# Mutating a nanobody against a hemerythrin domain protein

The target was a hemerythrin domain-containing protein from Planctomycetota. Its binding site was largely helical and brought together stretches near the two ends of the sequence shown, mixing nonpolar side chains with polar and charged ones.

Target sequence: MASMNRSDPIILGHLLAEHRELFMRMQAVRTVLADLQPPTAQRFADLRAGLDELREHLRAHFEQEEQGGFMEESIARMPRLAPAVSAVMRQHPTLLAELDALIERLSGGDISGEAWARAGRDFEHFSATMTAHERSENAVVQEGYNEDLGLLD

The binder was a 123-residue nanobody with this starting sequence: QLQLQESGPGLVKPSETLSLTCTVSGGSIIGLNDLWGWIRQPPGKGLEWIGDIAFFGFAFYNPSLENRVTISVDTSKNQFSLKLSSVTAADTAVYYCARRRLDSSGRLRVGVRGQGTLVTVSS

Residues are numbered sequentially along each chain, without an antibody numbering scheme. All structures and binding effects described here were predicted by computation, and none was measured.

At the start, all three of the binder's complementarity-determining regions (CDRs) touched the target, as did part of its framework. Each round made one mutation in the template, meaning the best design up to that point, and compared the variant with it.

## Round 1: F56L

Once F56L was in the sequence, predicted affinity was lower. In the template, F56 of CDR2 lay against target H19, R20 and F23. With leucine there, the binder could not be placed reliably, so no new contacts could be read. Leucine is hydrophobic but lacks a broad, flat face, which this patch of rings and an arginine may have needed. F56 was retained.

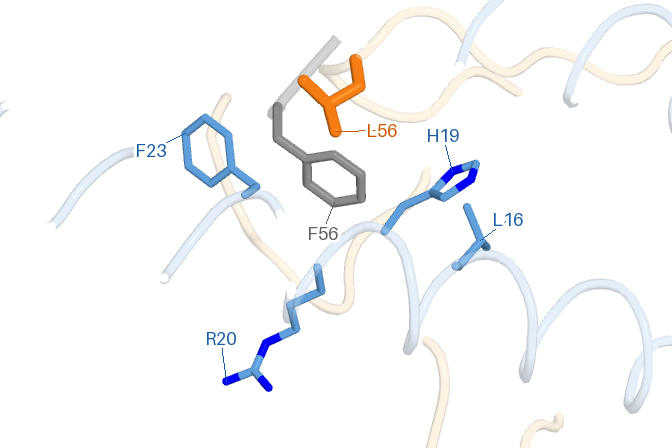
F56L near target L16, H19, R20 and F23, with the old side chain in gray, the new one in orange and target residues in blue. The close-ups each come from a single predicted structure, whose polar contacts are dashed; the text follows the consensus of the predictions, so the two can differ.

## Round 2: Y61H

With Y61H introduced, the computed affinity of the binder for the target rose. This CDR2 residue made a backbone hydrogen bond to target Q142 both before and after the change, so its own contacts did not explain the gain. Neighboring binder F60 added a contact with target V141, suggesting an indirect effect. The variant became the template.

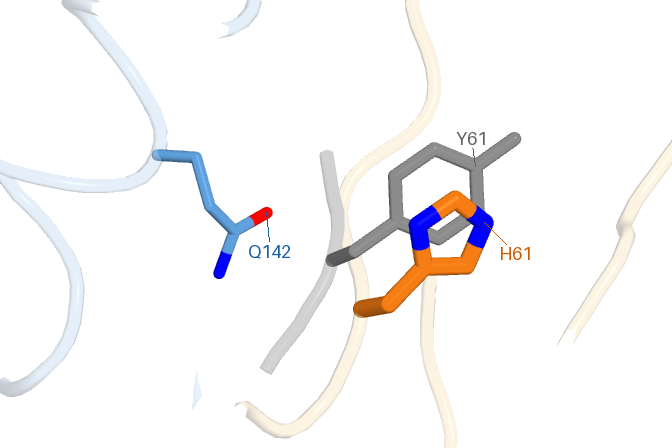
Y61H beside target Q142.

## Round 3: F55Y

The F55Y variant was predicted to bind more weakly than the template. F55 in CDR2 had rested against target R20 and F23, whereas tyrosine only grazed R20, and the binder shifted. Binder W49 gained target Q142 and binder R107 gained target D148, but framework I39 and W49 both lost target L152, and W49 also lost target G150.

The added hydroxyl may have been hard to accommodate against the target's phenyl ring, with consequences across the interface. F55 stayed.

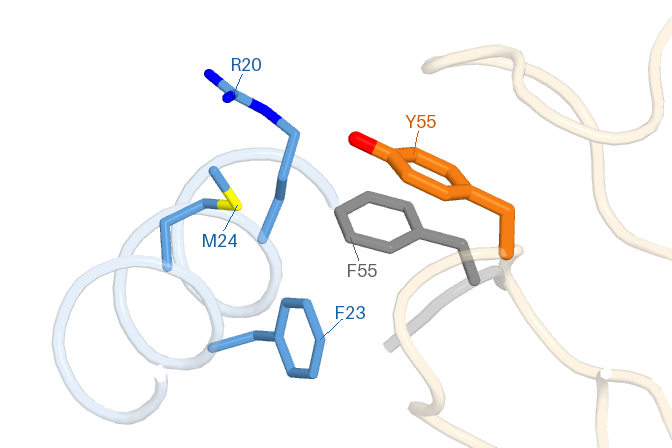
F55Y with target R20, F23 and M24.

## Round 4: S104G

The computed verdict on S104G was neutral for binding. Neither serine nor glycine at this CDR3 position kept a steady contact with the target, which probably explained the tolerance. Elsewhere, binder R107 gained target I10, binder W49 lost target L152, and binder F60 lost target V141 and L149, with little net effect. The template was unchanged.

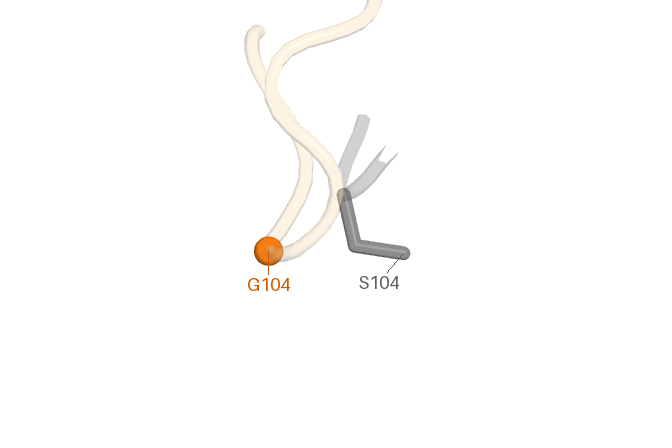
S104G, with the old binder laid onto the new pose and no target residue near enough to draw.

## Round 5: F60I

The modeled complex suggested that F60I tightened binding relative to the template. In CDR2, F60 had touched target N138, V141, Q142 and L149; isoleucine kept Q142 and L149 and exchanged the others for L12. Binder L32 also gained a backbone hydrogen bond to target R20, and the hydrogen bond from binder R100 moved from the backbone of target L149 to that of G150.

A compact, branched side chain plausibly fitted between the target's leucines better than a ring. F60I was carried forward with Y61H.

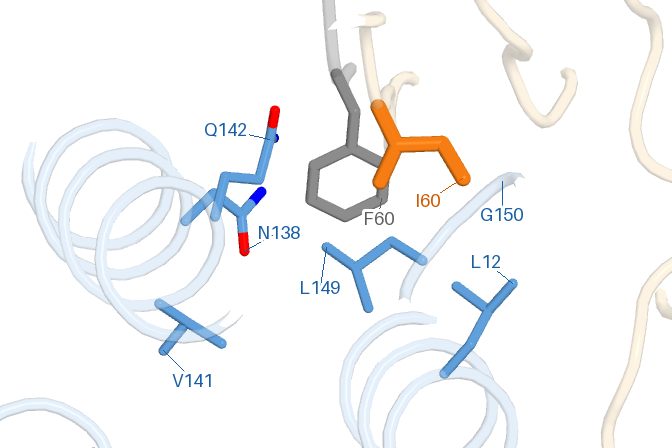
F60I among target L12, N138, V141, Q142, L149 and G150.

## Round 6: L108M

Carrying L108M, the binder was expected to bind the target more readily. L108 in CDR3 had touched only target L12, while methionine reached G13 and L16 as well. Glycine leaves room on a helix surface, and the longer, flexible side chain may have settled into that space.

Binder L35 gained target L12, and binder P63 gained target Q142 and E143. In exchange, binder F58 and I60 lost target L12, and binder L32 lost its backbone hydrogen bond. The template became Y61H/F60I/L108M.

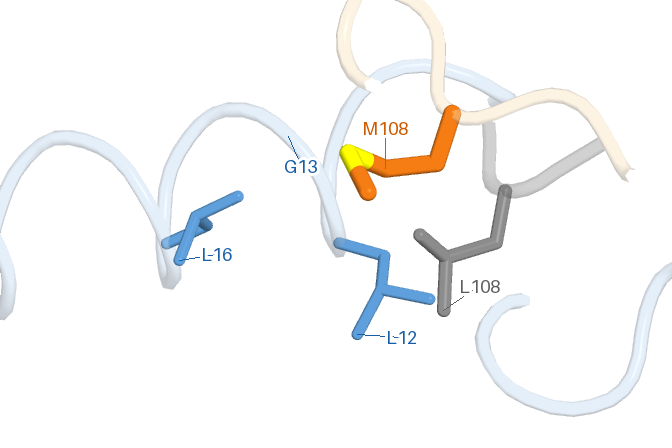
L108M with target L12, G13 and L16, the old binder laid onto the new pose.

## Round 7: I60F

Once I60F had restored the original residue, predicted affinity was much lower. Isoleucine had contacted target Q142 and L149; the ring kept Q142 but met L15 in place of L149. Binder R107 also lost target P9. The result agreed with round 5 and showed that the preference for isoleucine persisted with binder M108 present. I60 was kept.

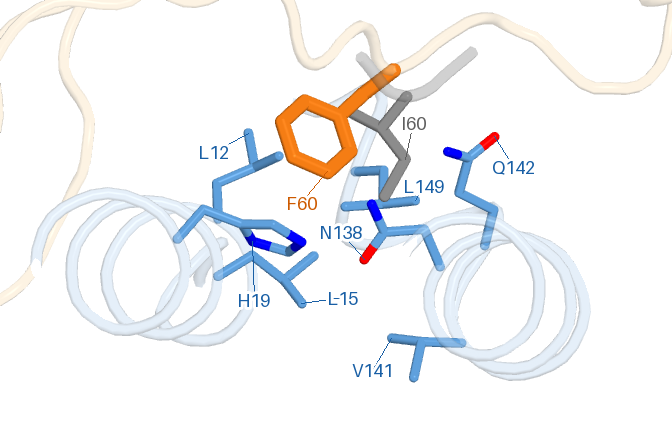
I60F amid target residues including L15, Q142 and L149.

## Round 8: L32D

With L32D introduced, modeled affinity fell sharply. L32 in CDR1 had lain against target R20 and F23. Aspartate stayed against R20 and formed a salt bridge with it, but gave up F23. Binder N33 lost its hydrogen bond to target R20, and binder L35 and R100 lost target L12, although binder A59 gained a backbone hydrogen bond to target N138.

A charged group must shed water to enter an interface, and the salt bridge apparently could not repay both that cost and the lost contacts. L32 was retained.

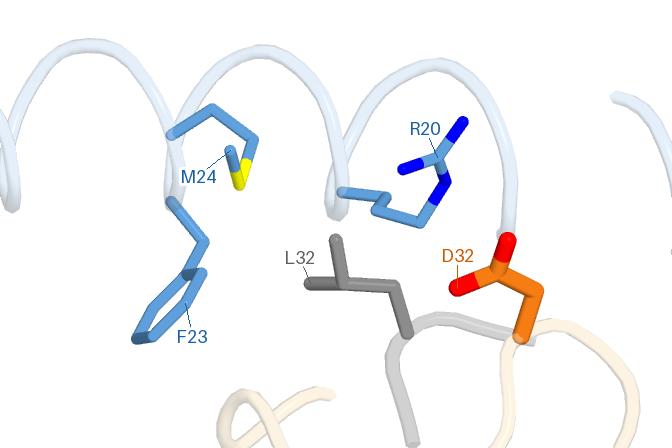
L32D beside target R20, F23 and M24.

## Round 9: G106A

For the G106A variant, computed binding was weaker than for the template. This CDR3 glycine had only brushed target I10 and G13, and alanine did the same while also brushing P9. The contacts did not explain the decline. Glycine permits backbone shapes that alanine disfavors, so the loop may have been strained. The mutation was dropped.

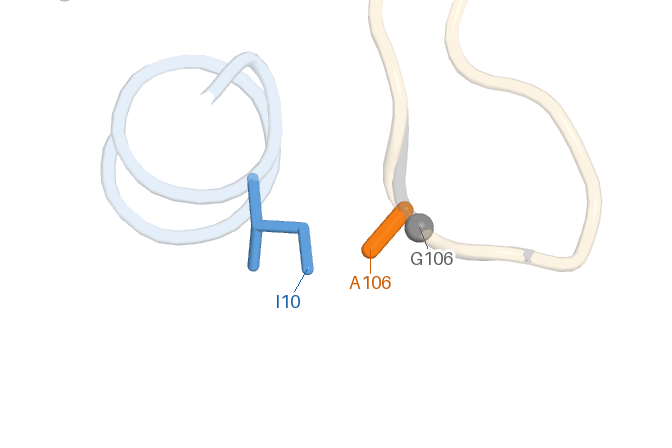
G106A near target I10.

## Round 10: I60V

The prediction for I60V was that it destabilized binding. Valine kept the contact with target Q142 and picked up L12, but lost L149. It branches as isoleucine does and is one carbon shorter, so branching alone seemed insufficient without the reach toward target L149. The template kept I60.

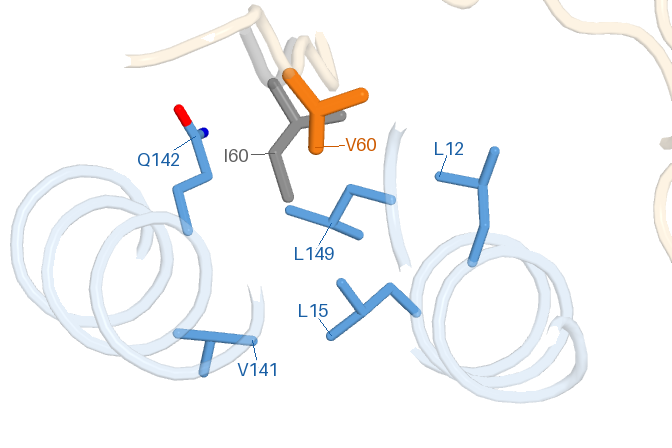
I60V with target L12, L15, V141, Q142 and L149.

## Round 11: L32G

The modeled complex suggested that L32G greatly loosened binding. Leucine's packing against target R20 and F23 gave way to a backbone hydrogen bond with R20. Binder N33 lost its hydrogen bond to that arginine, and binder L35 and F58 lost target L12 and H19, respectively. New contacts from binder F55 to target R20 and binder F58 to target L12 did not compensate.

Together with L32D, this pointed to the nonpolar bulk of leucine as the useful feature. L32 stayed.

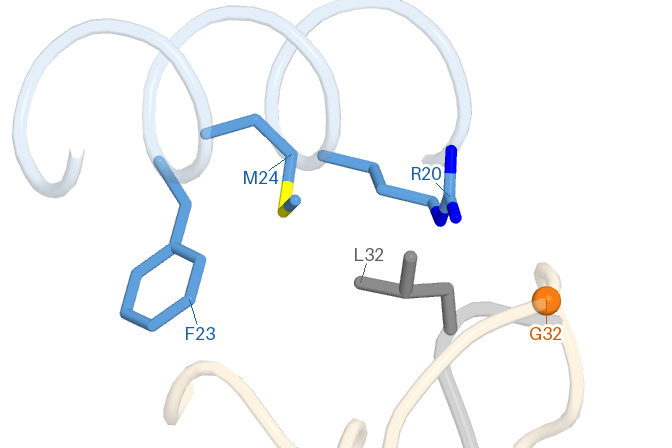
L32G beside target R20, F23 and M24.

## Round 12: R107M

Bearing R107M, the binder was predicted to bind less readily. R107 in CDR3 had touched target P9. Methionine touched both P9 and I10, and binder M108 gained a backbone-to-backbone hydrogen bond with target P9.

Farther away, binder L35 lost target L12, binder I39 lost target L152, and binder R100 lost its hydrogen bond to the backbone of target L151. These losses may have outweighed the local gains. R107 was retained.

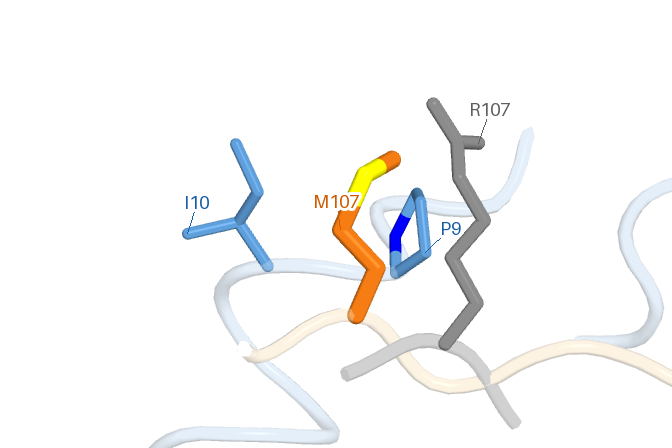
R107M near target P9 and I10.

## Round 13: F56Y

Once F56Y was in place, expected affinity was far lower. Binder F56 had nestled among target L16, H19, R20 and F23, and the tyrosine variant gave no dependable model of the complex. The hydroxyl may have lacked room or a hydrogen-bonding partner. Since leucine had also fared worse, the site appeared to favor an unsubstituted aromatic ring, and F56 was kept.

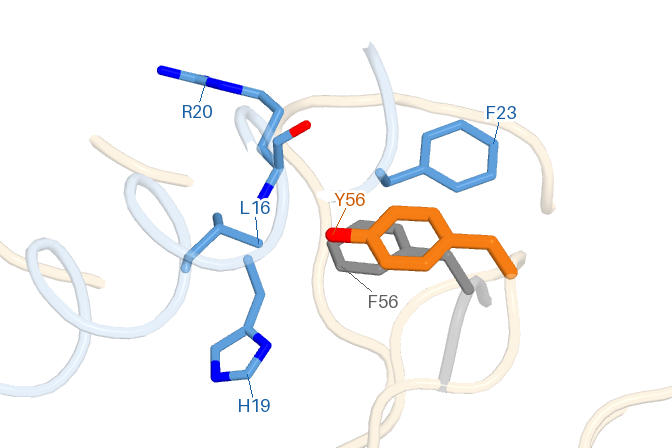
F56Y with target L16, H19, R20 and F23.

## Round 14: I60P

With I60P introduced, predicted affinity fell. Proline held the contact with target Q142 but lost L149, while binder F58 gained target L12. Proline's side chain folds back onto its own backbone, which probably limited its reach and may have constrained CDR2. The template was unchanged.

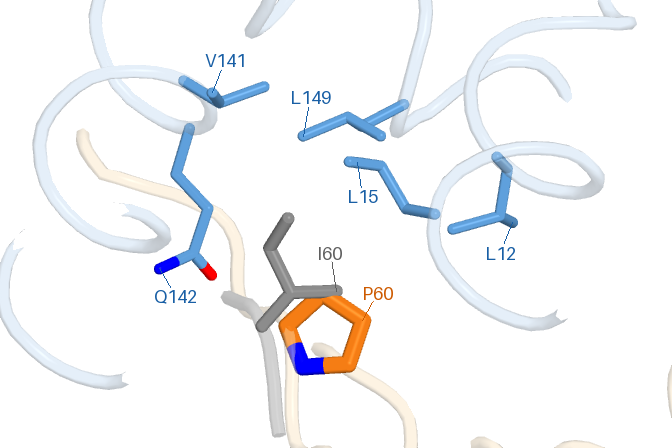
I60P with target L12, L15, V141, Q142 and L149.

## Round 15: H61Y

The H61Y variant, which reversed round 2, had modeled binding on par with the template's. The backbone hydrogen bond to target Q142 persisted. Binder E66 gained a hydrogen bond to the same glutamine, and binder R107 lost target P9.

Histidine's earlier advantage was thus no longer evident. It may have depended on binder F60, since replaced, although no round isolated that link. H61 remained in the template.

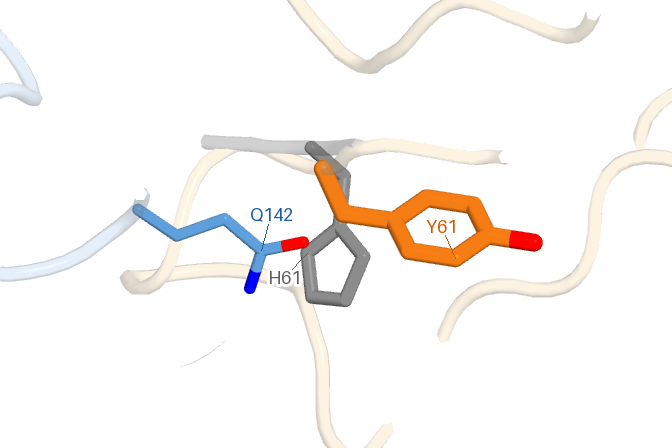
H61Y beside target Q142.

## Round 16: L102M

L102M was computed to be neutral for binding. L102 in CDR3 had touched target G13, and methionine extended to L16 as well. Binder M108 and other side chains already covered target L16, so there may have been little more to gain. L102 was kept.

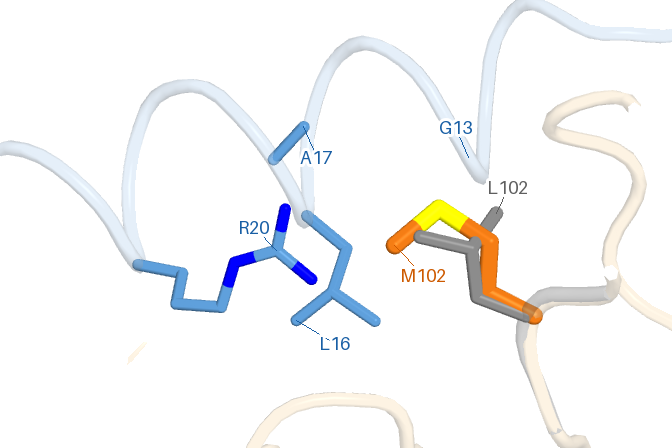
L102M near target G13, L16, A17 and R20.

## Round 17: I60N

Modeling suggested that I60N left binding much looser than in the template. Isoleucine had bridged target Q142 and L149, while the asparagine variant could not be positioned with any certainty. A polar amide was probably a poor substitute for hydrocarbon beside the target's leucine. The mutation was not adopted.

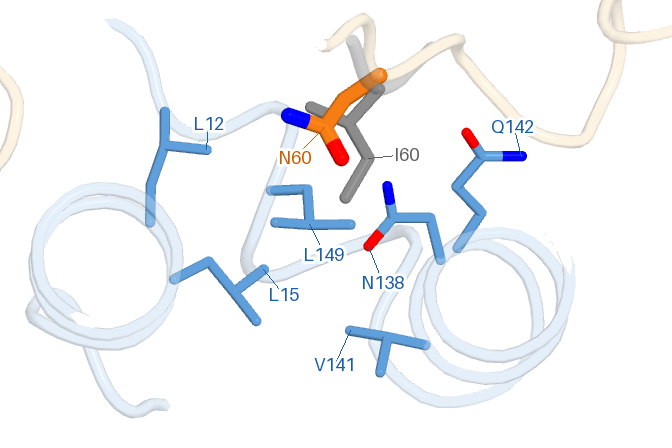
I60N laid onto the earlier design's pose, with target L12, L15, N138, V141, Q142 and L149.

## The resulting design and the target's preferences

The best design overall was Y61H/F60I/L108M. It was predicted to bind far better than the starting design, with moderate confidence in the modeled interface.

Final sequence: QLQLQESGPGLVKPSETLSLTCTVSGGSIIGLNDLWGWIRQPPGKGLEWIGDIAFFGFAIHNPSLENRVTISVDTSKNQFSLKLSSVTAADTAVYYCARRRLDSSGRMRVGVRGQGTLVTVSS

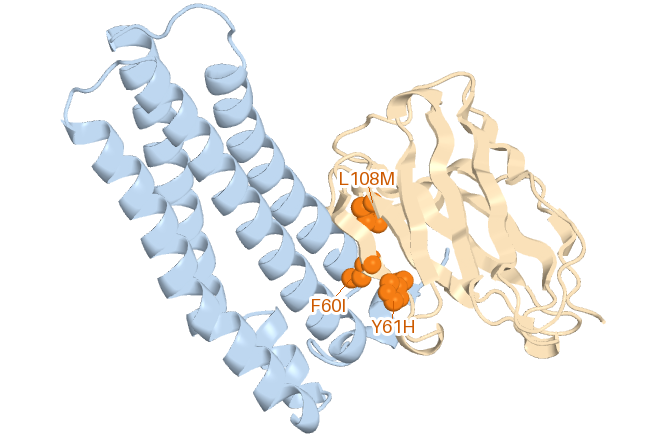
The final complex, with the target in pale blue, the binder in pale orange and the side chains changed by Y61H/F60I/L108M as orange spheres.

The predictions favored closely fitted nonpolar side chains along the target's helical surface. Around target R20 and F23, that meant leucine at binder position 32 and phenylalanine at 55 and 56. Over target L12, G13 and L16, methionine was preferred to leucine at binder position 108. Beside target Q142 and L149, isoleucine at binder position 60 outperformed phenylalanine, valine, proline and asparagine.

Binder F58 and R100, along with framework residues such as I39, W49 and P63, also contributed contacts, but were never varied. Binder position 61 bonded through its backbone and accepted histidine or tyrosine in the final background, while L102M and S104G made little difference.

The predictions argued against adding hydroxyls at binder positions 55 and 56, removing the ring at 56, or trading L32 for aspartate or glycine, even when a salt bridge or hydrogen bond resulted. In CDR3, they favored keeping G106 over alanine and R107 over methionine, although neither residue touched much of the target.